Engineer: The target is a bacterial PilZ domain-containing protein, possibly a single domain of it: MSYKRQTIRLVIERHGELRRRGRTVACTVVDLSETGVRVRAGSAFTVGEELQLTCHLAKNRLLECTVEVTHATASSFGARITDISPEHLTQLKQFIDDLIAMNFPTA

The starting binder is a nanobody, numbered sequentially rather than by an antibody scheme: QVQLVESGGGLVQVGGSLRLSCVVSGSTISGRSIGWYRQAPGKRREMVADILIEGFLLYAGSVKGRFTISRDNAKKTSYLQMNNVKPEDTGVYYCRLLASGDYWGQGTQVTVSS

In silico complex, binder last:
């Protein structure tokens, strides 16, 4: 089995929060990779906006990062991760690794 | 005796669409990982899409936005909808089920013609 972790995308549903100029907006992270997210929120966002995203991926896995909107609709947007601490990047990678290990065990 | 049977492969033009089906007998598929892999001549078998045990969907980056995996648990069937196909999608497509062990189908050929 061969794939590059950075080129995979998980379709998930996880509650999160977006911060824009000090305001907090509730959202749902609906898809995720090591470099990007898709987010559903109740308000519109503009391509090029930078937002702070916080999302509990699992009980002990926190995603906290800065994202830049790359595609937008009235109720959702896709974004790339533009800034993430080493600690939170490790948690994101561990979340993905744990899912892969459970679903693709070695023979 | 778990068996997986793929169907729906064939010749498709670049930019076209094709839907693959995988019918499972001898096991349920609900709550199990079921997915699609492909192998082109001279290349390693690679993951295309999988429905994970947790219920999440996993896609190879090369097929995101073009392919959609789904399943019908009552029919014990997984589907791979292939849209906007490219020459690099050519290969043998295999269904895989994770149950008491790993189970694979015989494969179905997909050939993308220019």
């Amino acid at each position: 089995m061969s794939y590059k972790r950075q080129t995979i995308r998980l379709v998930i549903e996880r509650h999160g929060e977006l911060r824009r100029r000090g305001r907090t907006v509730a959202c749902t992270v609906v898809d995720l990779s090591e470099t990007g997210v898709r987010v559903r929120a109740g308000s519109a966002f503009t391509v090029g906006e930078e937002l702070q995203l916080t999302c509990h991926l699992a009980k002990n896995r926190l995603l906290e990062c800065t994202v830049e909107v790359t595609h937008a609709t009235a109720s959702s947007f896709g974004a790339r991760i533009t800034d993430i601490s080493p600690e939170h990047l490790t948690q994101l990678k561990q979340f993905i690794d744990d899912l892969i290990a459970m679903n693709f065990p070695t023979a | 005796q778990v068996q997986l049977v793929e169907s729906g492969g064939g010749l498709v033009q670049v930019g076209g669409s094709l839907r693959l089906s995988c019918v499972v007998s001898g096991s349920t598929i609900s709550g199990r990982s079921i997915g699609w892999y492909r192998q082109a001549p001279g290349k390693r078998r690679e993951m295309v899409a999988d429905i994970l045990i947790e219920g999440f969907l996993l896609y190879a980056g090369s097929v995101k936005g073009r392919f959609t995996i789904s399943r019908d648990n009552a029919k014990k069937t997984s589907y791979l909808q292939m849209n906007n196909v490219k020459p690099e999608d050519t290969g043998v497509y295999y269904c895989r089920l994770l149950a008491s062990g790993d189970y694979w189908g015989q494969g179905t050929q997909v050939t993308v013609s220019s």

Where does it sit?

Analyst: It lies along the target strand around Arg9 and Val11, and against the helical end of the target chain, from Leu99 into the loop at Phe104. All structures and outcomes here come from scoring computer-generated interfaces, not from measurement.

Engineer: Take Leu52Ile in CDR2. The leucine rests on target Asn103 and Phe104.

Analyst: The swap is predicted to be very harmful, leaving no reliable pose. Isoleucine is similarly greasy but branches nearer the backbone, so shape probably matters here.

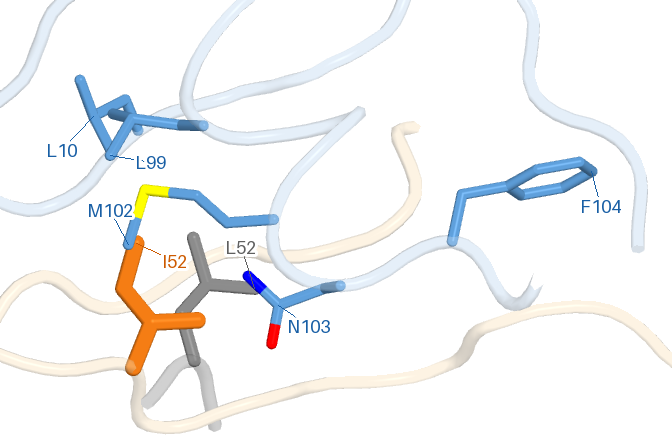
Leu52Ile is shown near target Leu99, Asn103 and Phe104, with the old side chain gray, the new one orange and target residues blue. Each close-up shows one of several predicted models, with close polar atoms joined by dashes; the discussion ignores those that don't recur across predictions.

Engineer: What about Gly101Ser in CDR3, where the glycine has no lasting contact with the target?

Analyst: The modelled interaction gets stronger, and this becomes the running best. The serine makes no steady contact either, but binder Ile53 now touches target Met102. The effect may be indirect, perhaps through a less flexible loop.

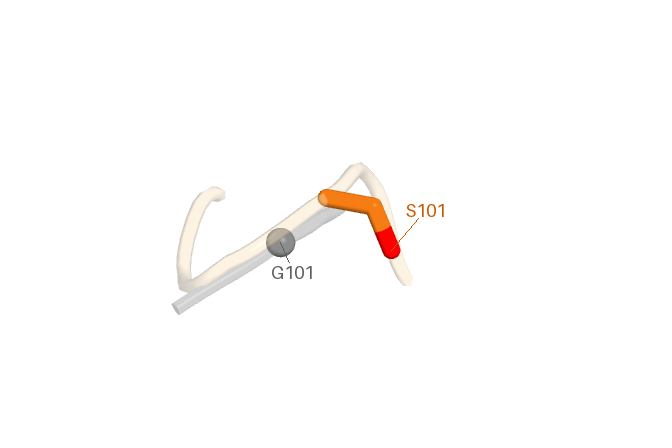
Gly101Ser is shown, with no target residue near enough to draw.

Engineer: On top of that, Ser100Asn + Asp102Val? Neither old CDR3 residue touches the target consistently.

Analyst: This variant is superior by the score, so both swaps join Gly101Ser in the running best. The new residues also lack steady contacts, which leaves the gain unexplained and neither swap with sole credit.

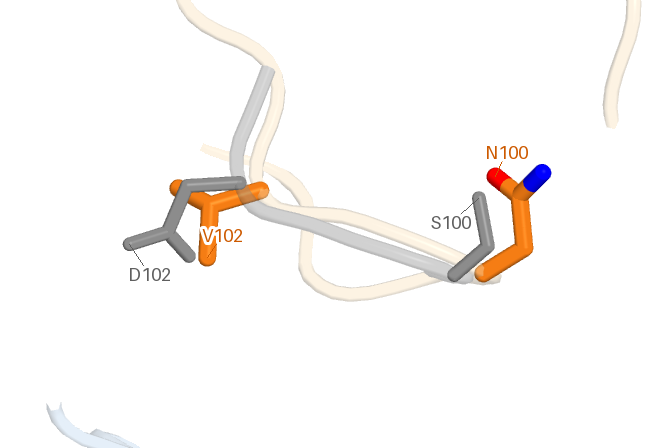
Ser100Asn + Asp102Val is shown, with no target residue in range.

Engineer: Consider Phe56Asp + Leu57Pro in CDR2. Phe56 lies against target Ile12, Arg14, Phe95 and Leu99. Leu57 touches target Val11 and forms a backbone hydrogen bond with it.

Analyst: It is predicted to bind far more weakly, with no dependable pose. Aspartate brings charge to a mostly oily patch, and proline lacks the amide hydrogen used in strand pairing. Either could be responsible.

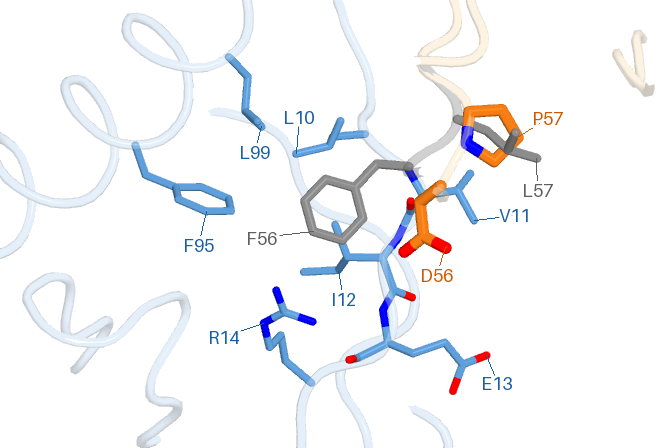
Phe56Asp + Leu57Pro is overlaid on the earlier pose near target Val11, Ile12, Arg14 and Phe95.

Engineer: And Leu57Met + Tyr59Gln? Both old CDR2 side chains touch target Val11, and their backbones bond to target Val11 and Arg9 respectively.

Analyst: That variant is inferior by the score. Both backbone bonds survive and Met57 still touches Val11, but Gln59 does not. Binder Ser33 also loses target Asn103, and binder Lys64 sits near the like charges of target Arg9 and Arg38. Thinner cover over Val11 plausibly contributes.

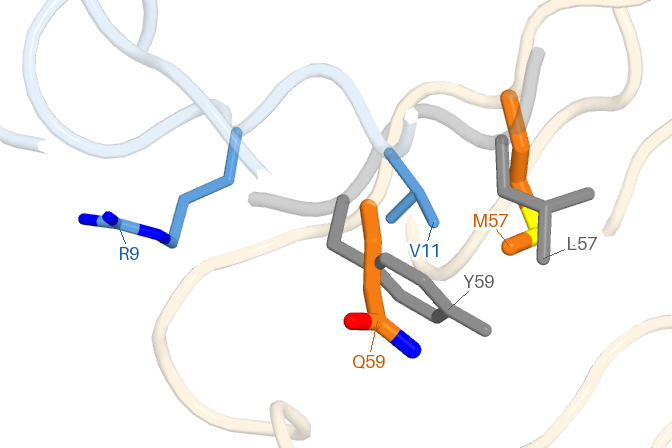
Leu57Met + Tyr59Gln is shown beside target Arg9 and Val11.

Engineer: How does Leu58Ile + Arg96Asn fare? Leu58 in CDR2 nestles against target Ile8, Leu10 and Phe104. Arg96 in CDR3 leans on Phe104 and hydrogen-bonds to the backbone of target Asn103.

Analyst: The modelled interaction gets much weaker, and no convincing pose emerges. Asparagine is probably too short to replace arginine, and isoleucine may fit the hydrophobic cluster poorly, but their effects can't be separated.

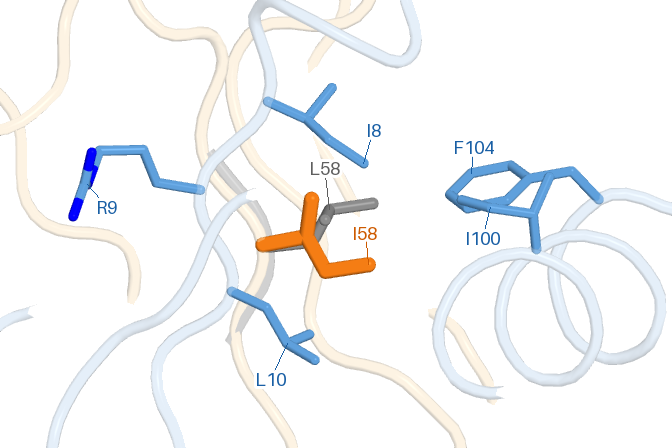
Leu58Ile is overlaid on the earlier pose near target Ile8, Leu10 and Phe104.

Engineer: Take Ile53Phe + Tyr59Met. Ile53 in CDR2 touches target Met102 and Asn103, with a backbone hydrogen bond to the latter. Tyr59 covers target Val11 and pairs with Arg9.

Analyst: The pair is predicted to bind much worse. Yet both new residues keep those contacts, and binder Met47 even gains one with target Ile8. The contacts don't account for this result.

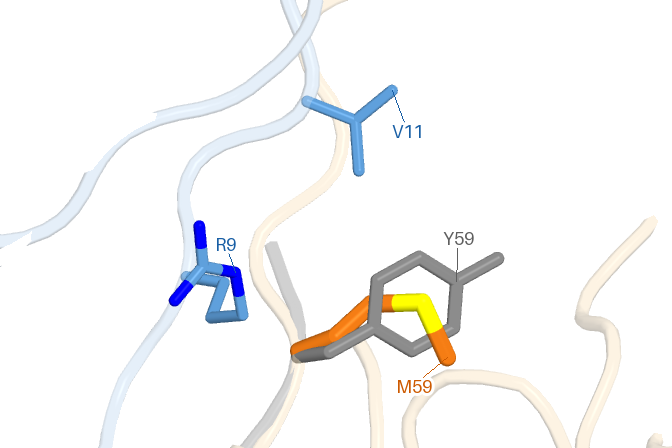
Tyr59Met is shown beside target Arg9 and Val11.

Engineer: What does Phe56Tyr do? The phenylalanine sits among target Ile12, Arg14, Phe95 and Leu99.

Analyst: It is predicted to be harmful. Tyrosine gains a hydrogen bond to Arg14 but loses touch with Phe95. The polar bond apparently doesn't repay the disturbed nonpolar packing.

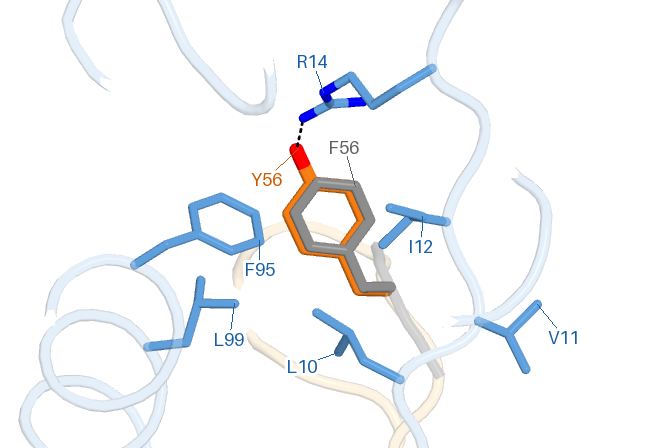
Phe56Tyr is shown among target Ile12, Arg14, Phe95 and Leu99.

Engineer: And Leu58Glu, replacing the leucine against target Ile8, Leu10 and Phe104?

Analyst: By the score it is far inferior, and it has no trustworthy pose. Burying a carboxylate among three hydrophobic side chains would strip it of water without offering a partner, which is the likely cost.

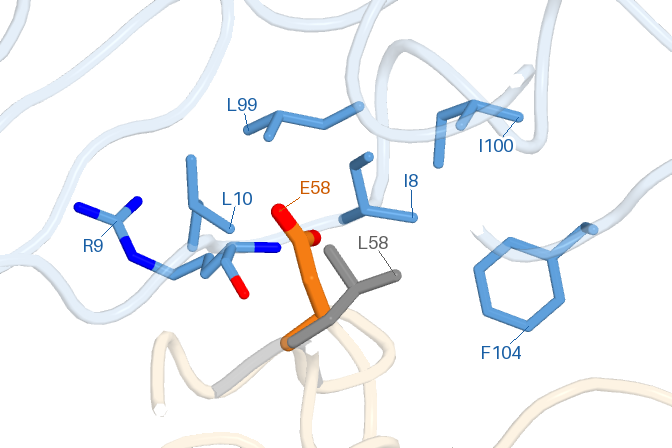
Leu58Glu is overlaid on the earlier pose near target Ile8, Leu10 and Phe104.

Engineer: Consider Phe56Tyr + Arg96Phe. Phe56 fills the patch by target Phe95, while Arg96 engages target Asn103 and Phe104.

Analyst: Predicted binding is much weaker, and the pose becomes uncertain. Phe56Tyr alone costs less and keeps a pose, so Arg96Phe probably adds damage. Its ring cannot donate arginine's hydrogen bond.

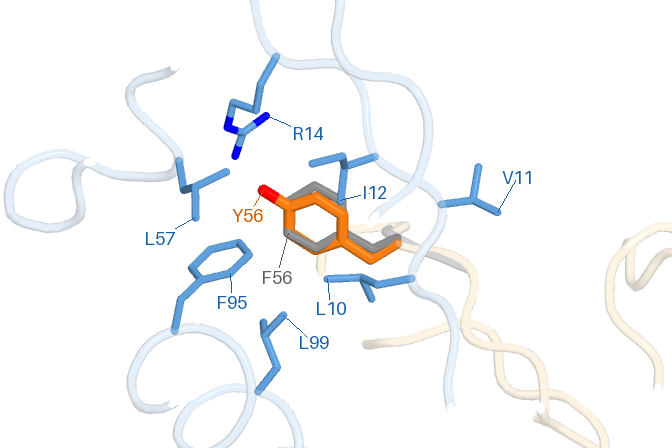
Phe56Tyr is overlaid on the earlier pose near target Ile12, Arg14, Phe95 and Leu99.

Engineer: What about Arg96Trp by itself? The arginine bonds to the backbone of target Asn103 and lies on Phe104.

Analyst: This is predicted to be severely harmful, and the model can't place the binder with confidence. Tryptophan has a hydrogen-bond donor, but on a rigid, bulky ring. The position seems to need arginine's long, flexible reach.

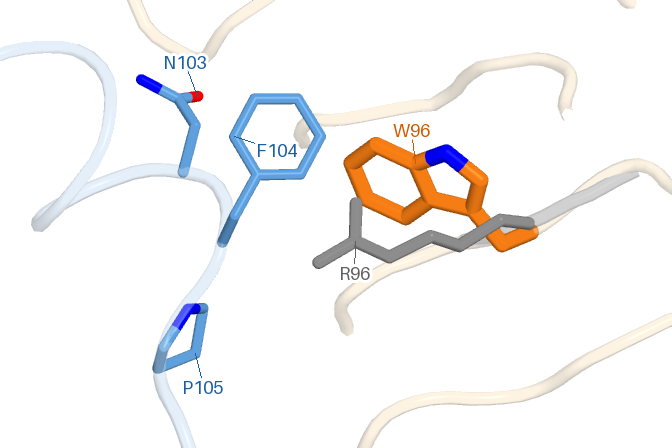
Arg96Trp is overlaid on the earlier pose near target Asn103, Phe104 and Pro105.

Engineer: How about Ile53Asn, where isoleucine touches target Met102 and Asn103?

Analyst: The variant is predicted to bind worse. Asn53 keeps the Met102 contact and the backbone hydrogen bond, but no longer packs against Asn103. A polar side chain probably covers this helix end less well.

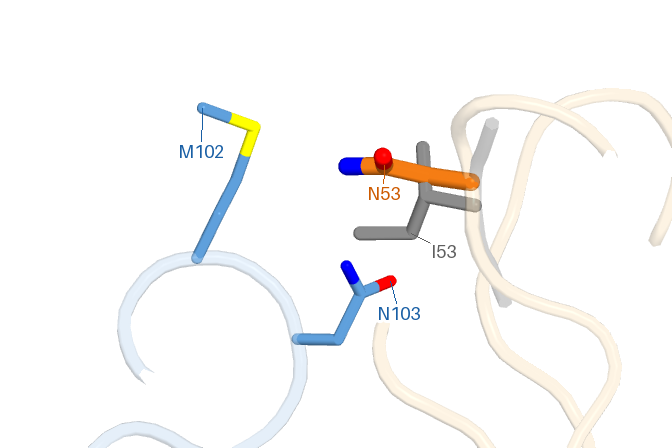
Ile53Asn is shown beside target Met102 and Asn103.

Engineer: Take Phe56Leu + Leu57Gly. Phe56 spans target Ile12, Arg14, Phe95 and Leu99, and Leu57 rests on target Val11.

Analyst: Here the modelled interaction weakens. Leu56 reaches only Ile12 and Leu99, while Gly57 keeps the backbone bond but has no side chain for Val11. Both give up packing, so both may contribute.

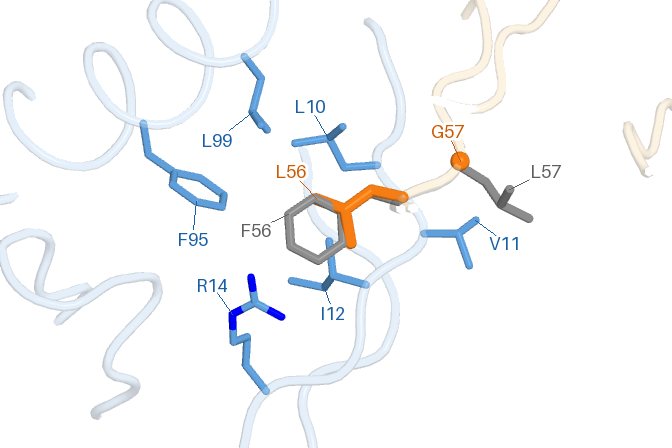
Phe56Leu + Leu57Gly is shown near target Val11, Ile12, Phe95 and Leu99.

Engineer: And Tyr59Gly? The tyrosine's ring lies on target Val11, and its backbone pairs with target Arg9.

Analyst: It is predicted to bind far more weakly. The backbone bond remains, but the Val11 contact goes and the pose shifts. Binder Ser33 and Tyr37 lose target Asn103 and Phe104 respectively, and binder Lys64 loses its salt bridge to target Asp31. The ring may help position the whole nanobody, and glycine may also loosen the strand.

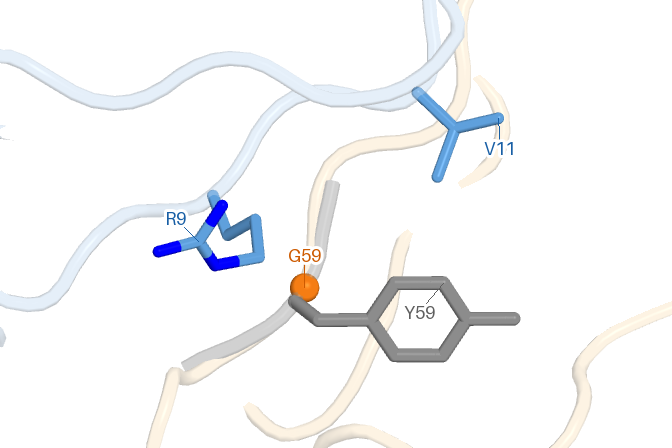
Tyr59Gly is shown beside target Arg9 and Val11.

Engineer: What happens with Ser33Thr + Leu98Met? Ser33 in CDR1 touches target Asn103, and Leu98 in CDR3 touches Asn103 and Pro105.

Analyst: The combination is far inferior by the score, with no settled pose. Both swaps are conservative, so the fit around Asn103 may be tight, though it is unclear which one matters.

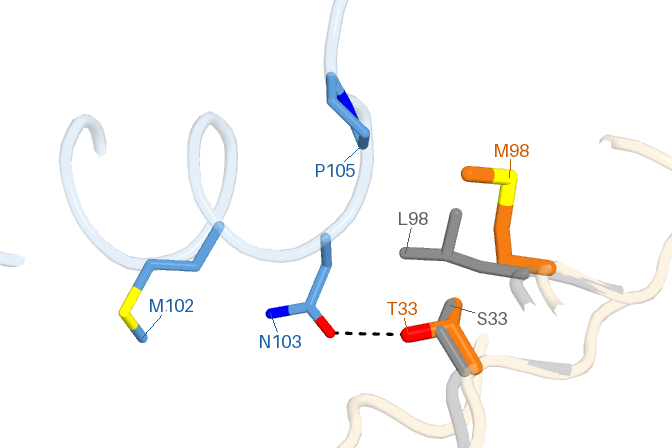
Ser33Thr + Leu98Met is shown near target Met102, Asn103 and Pro105.

Engineer: Consider Leu52Ile + Tyr59Leu. In the running best, Leu52 touches target Leu99, Asn103 and Phe104, and Tyr59 meets target Val11 and Arg9.

Analyst: A large weakening of the modelled interaction follows, and no reliable pose is found. Leu52Ile alone does the same to the starting design, so it could be sufficient, and this says little about leucine at 59.

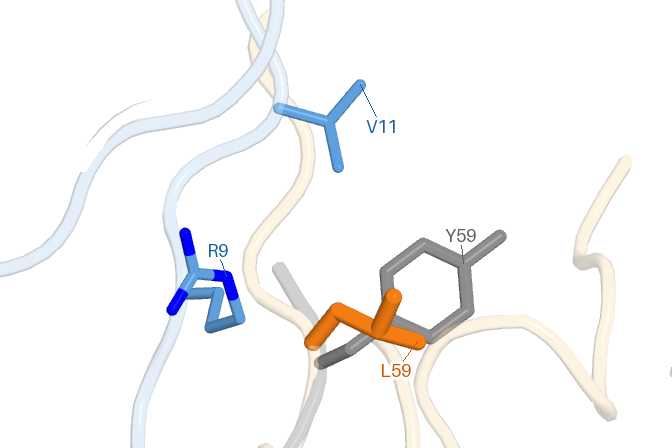
Tyr59Leu is shown beside target Arg9 and Val11.

Engineer: And Ile53Trp + Tyr59His? Ile53 sits against target Met102 and Asn103, and Tyr59 against target Val11.

Analyst: This variant is predicted to bind far worse and lacks a credible pose. Tryptophan may crowd the helix end, and the smaller, more polar histidine may cover Val11 poorly. Neither is tested alone.

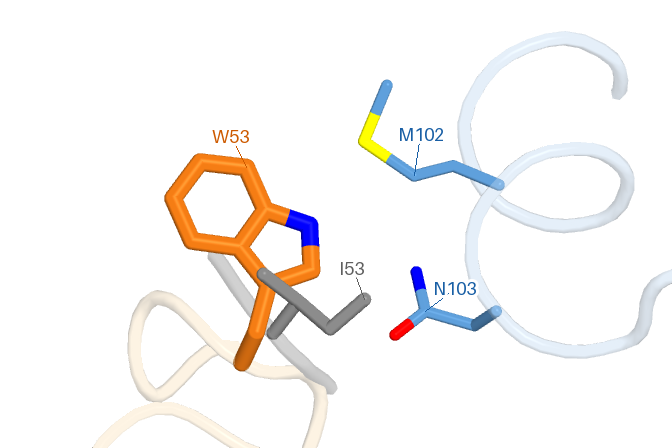
Ile53Trp is overlaid on the earlier pose near target Met102 and Asn103.

Engineer: Which design is best overall?

Analyst: The one carrying Ser100Asn + Gly101Ser + Asp102Val: QVQLVESGGGLVQVGGSLRLSCVVSGSTISGRSIGWYRQAPGKRREMVADILIEGFLLYAGSVKGRFTISRDNAKKTSYLQMNNVKPEDTGVYYCRLLANSVYWGQGTQVTVSS

It is predicted to bind much more tightly than the start, and its modelled interface is moderately confident.

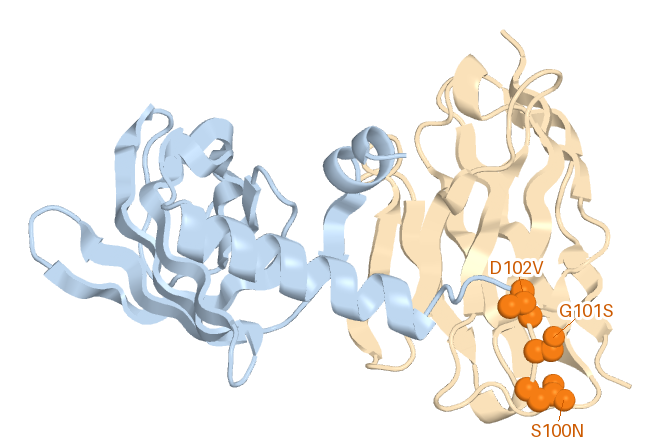
The final complex is shown with the target pale blue, the binder pale orange and the changed side chains as orange spheres.

Engineer: So what does this target want from a binder?

Analyst: The predictions favor a binder strand that pairs with the target backbone at Thr7, Arg9 and Val11, through binder Gly61, Tyr59 and Leu57. Target Val11 appears to need side-chain cover too, especially from Tyr59. Beside that strand, they favor phenylalanine at binder 56 for the patch around target Phe95, and leucine at 58 for target Ile8, Leu10 and Phe104.

Around target Met102 to Phe104, they favor leucine at binder 52, a compact hydrophobic residue such as isoleucine at 53, and arginine at 96 to reach the Asn103 backbone. Binder Ser33 and Leu98 seem best kept.

They disfavor charge in the hydrophobic patches, isoleucine at 52, rings at 96, and trading packing for a polar group. Every variant that alters a contacting residue is predicted to bind worse, and the predicted gains come from CDR3 positions 100 to 102, which make no steady contact with the target.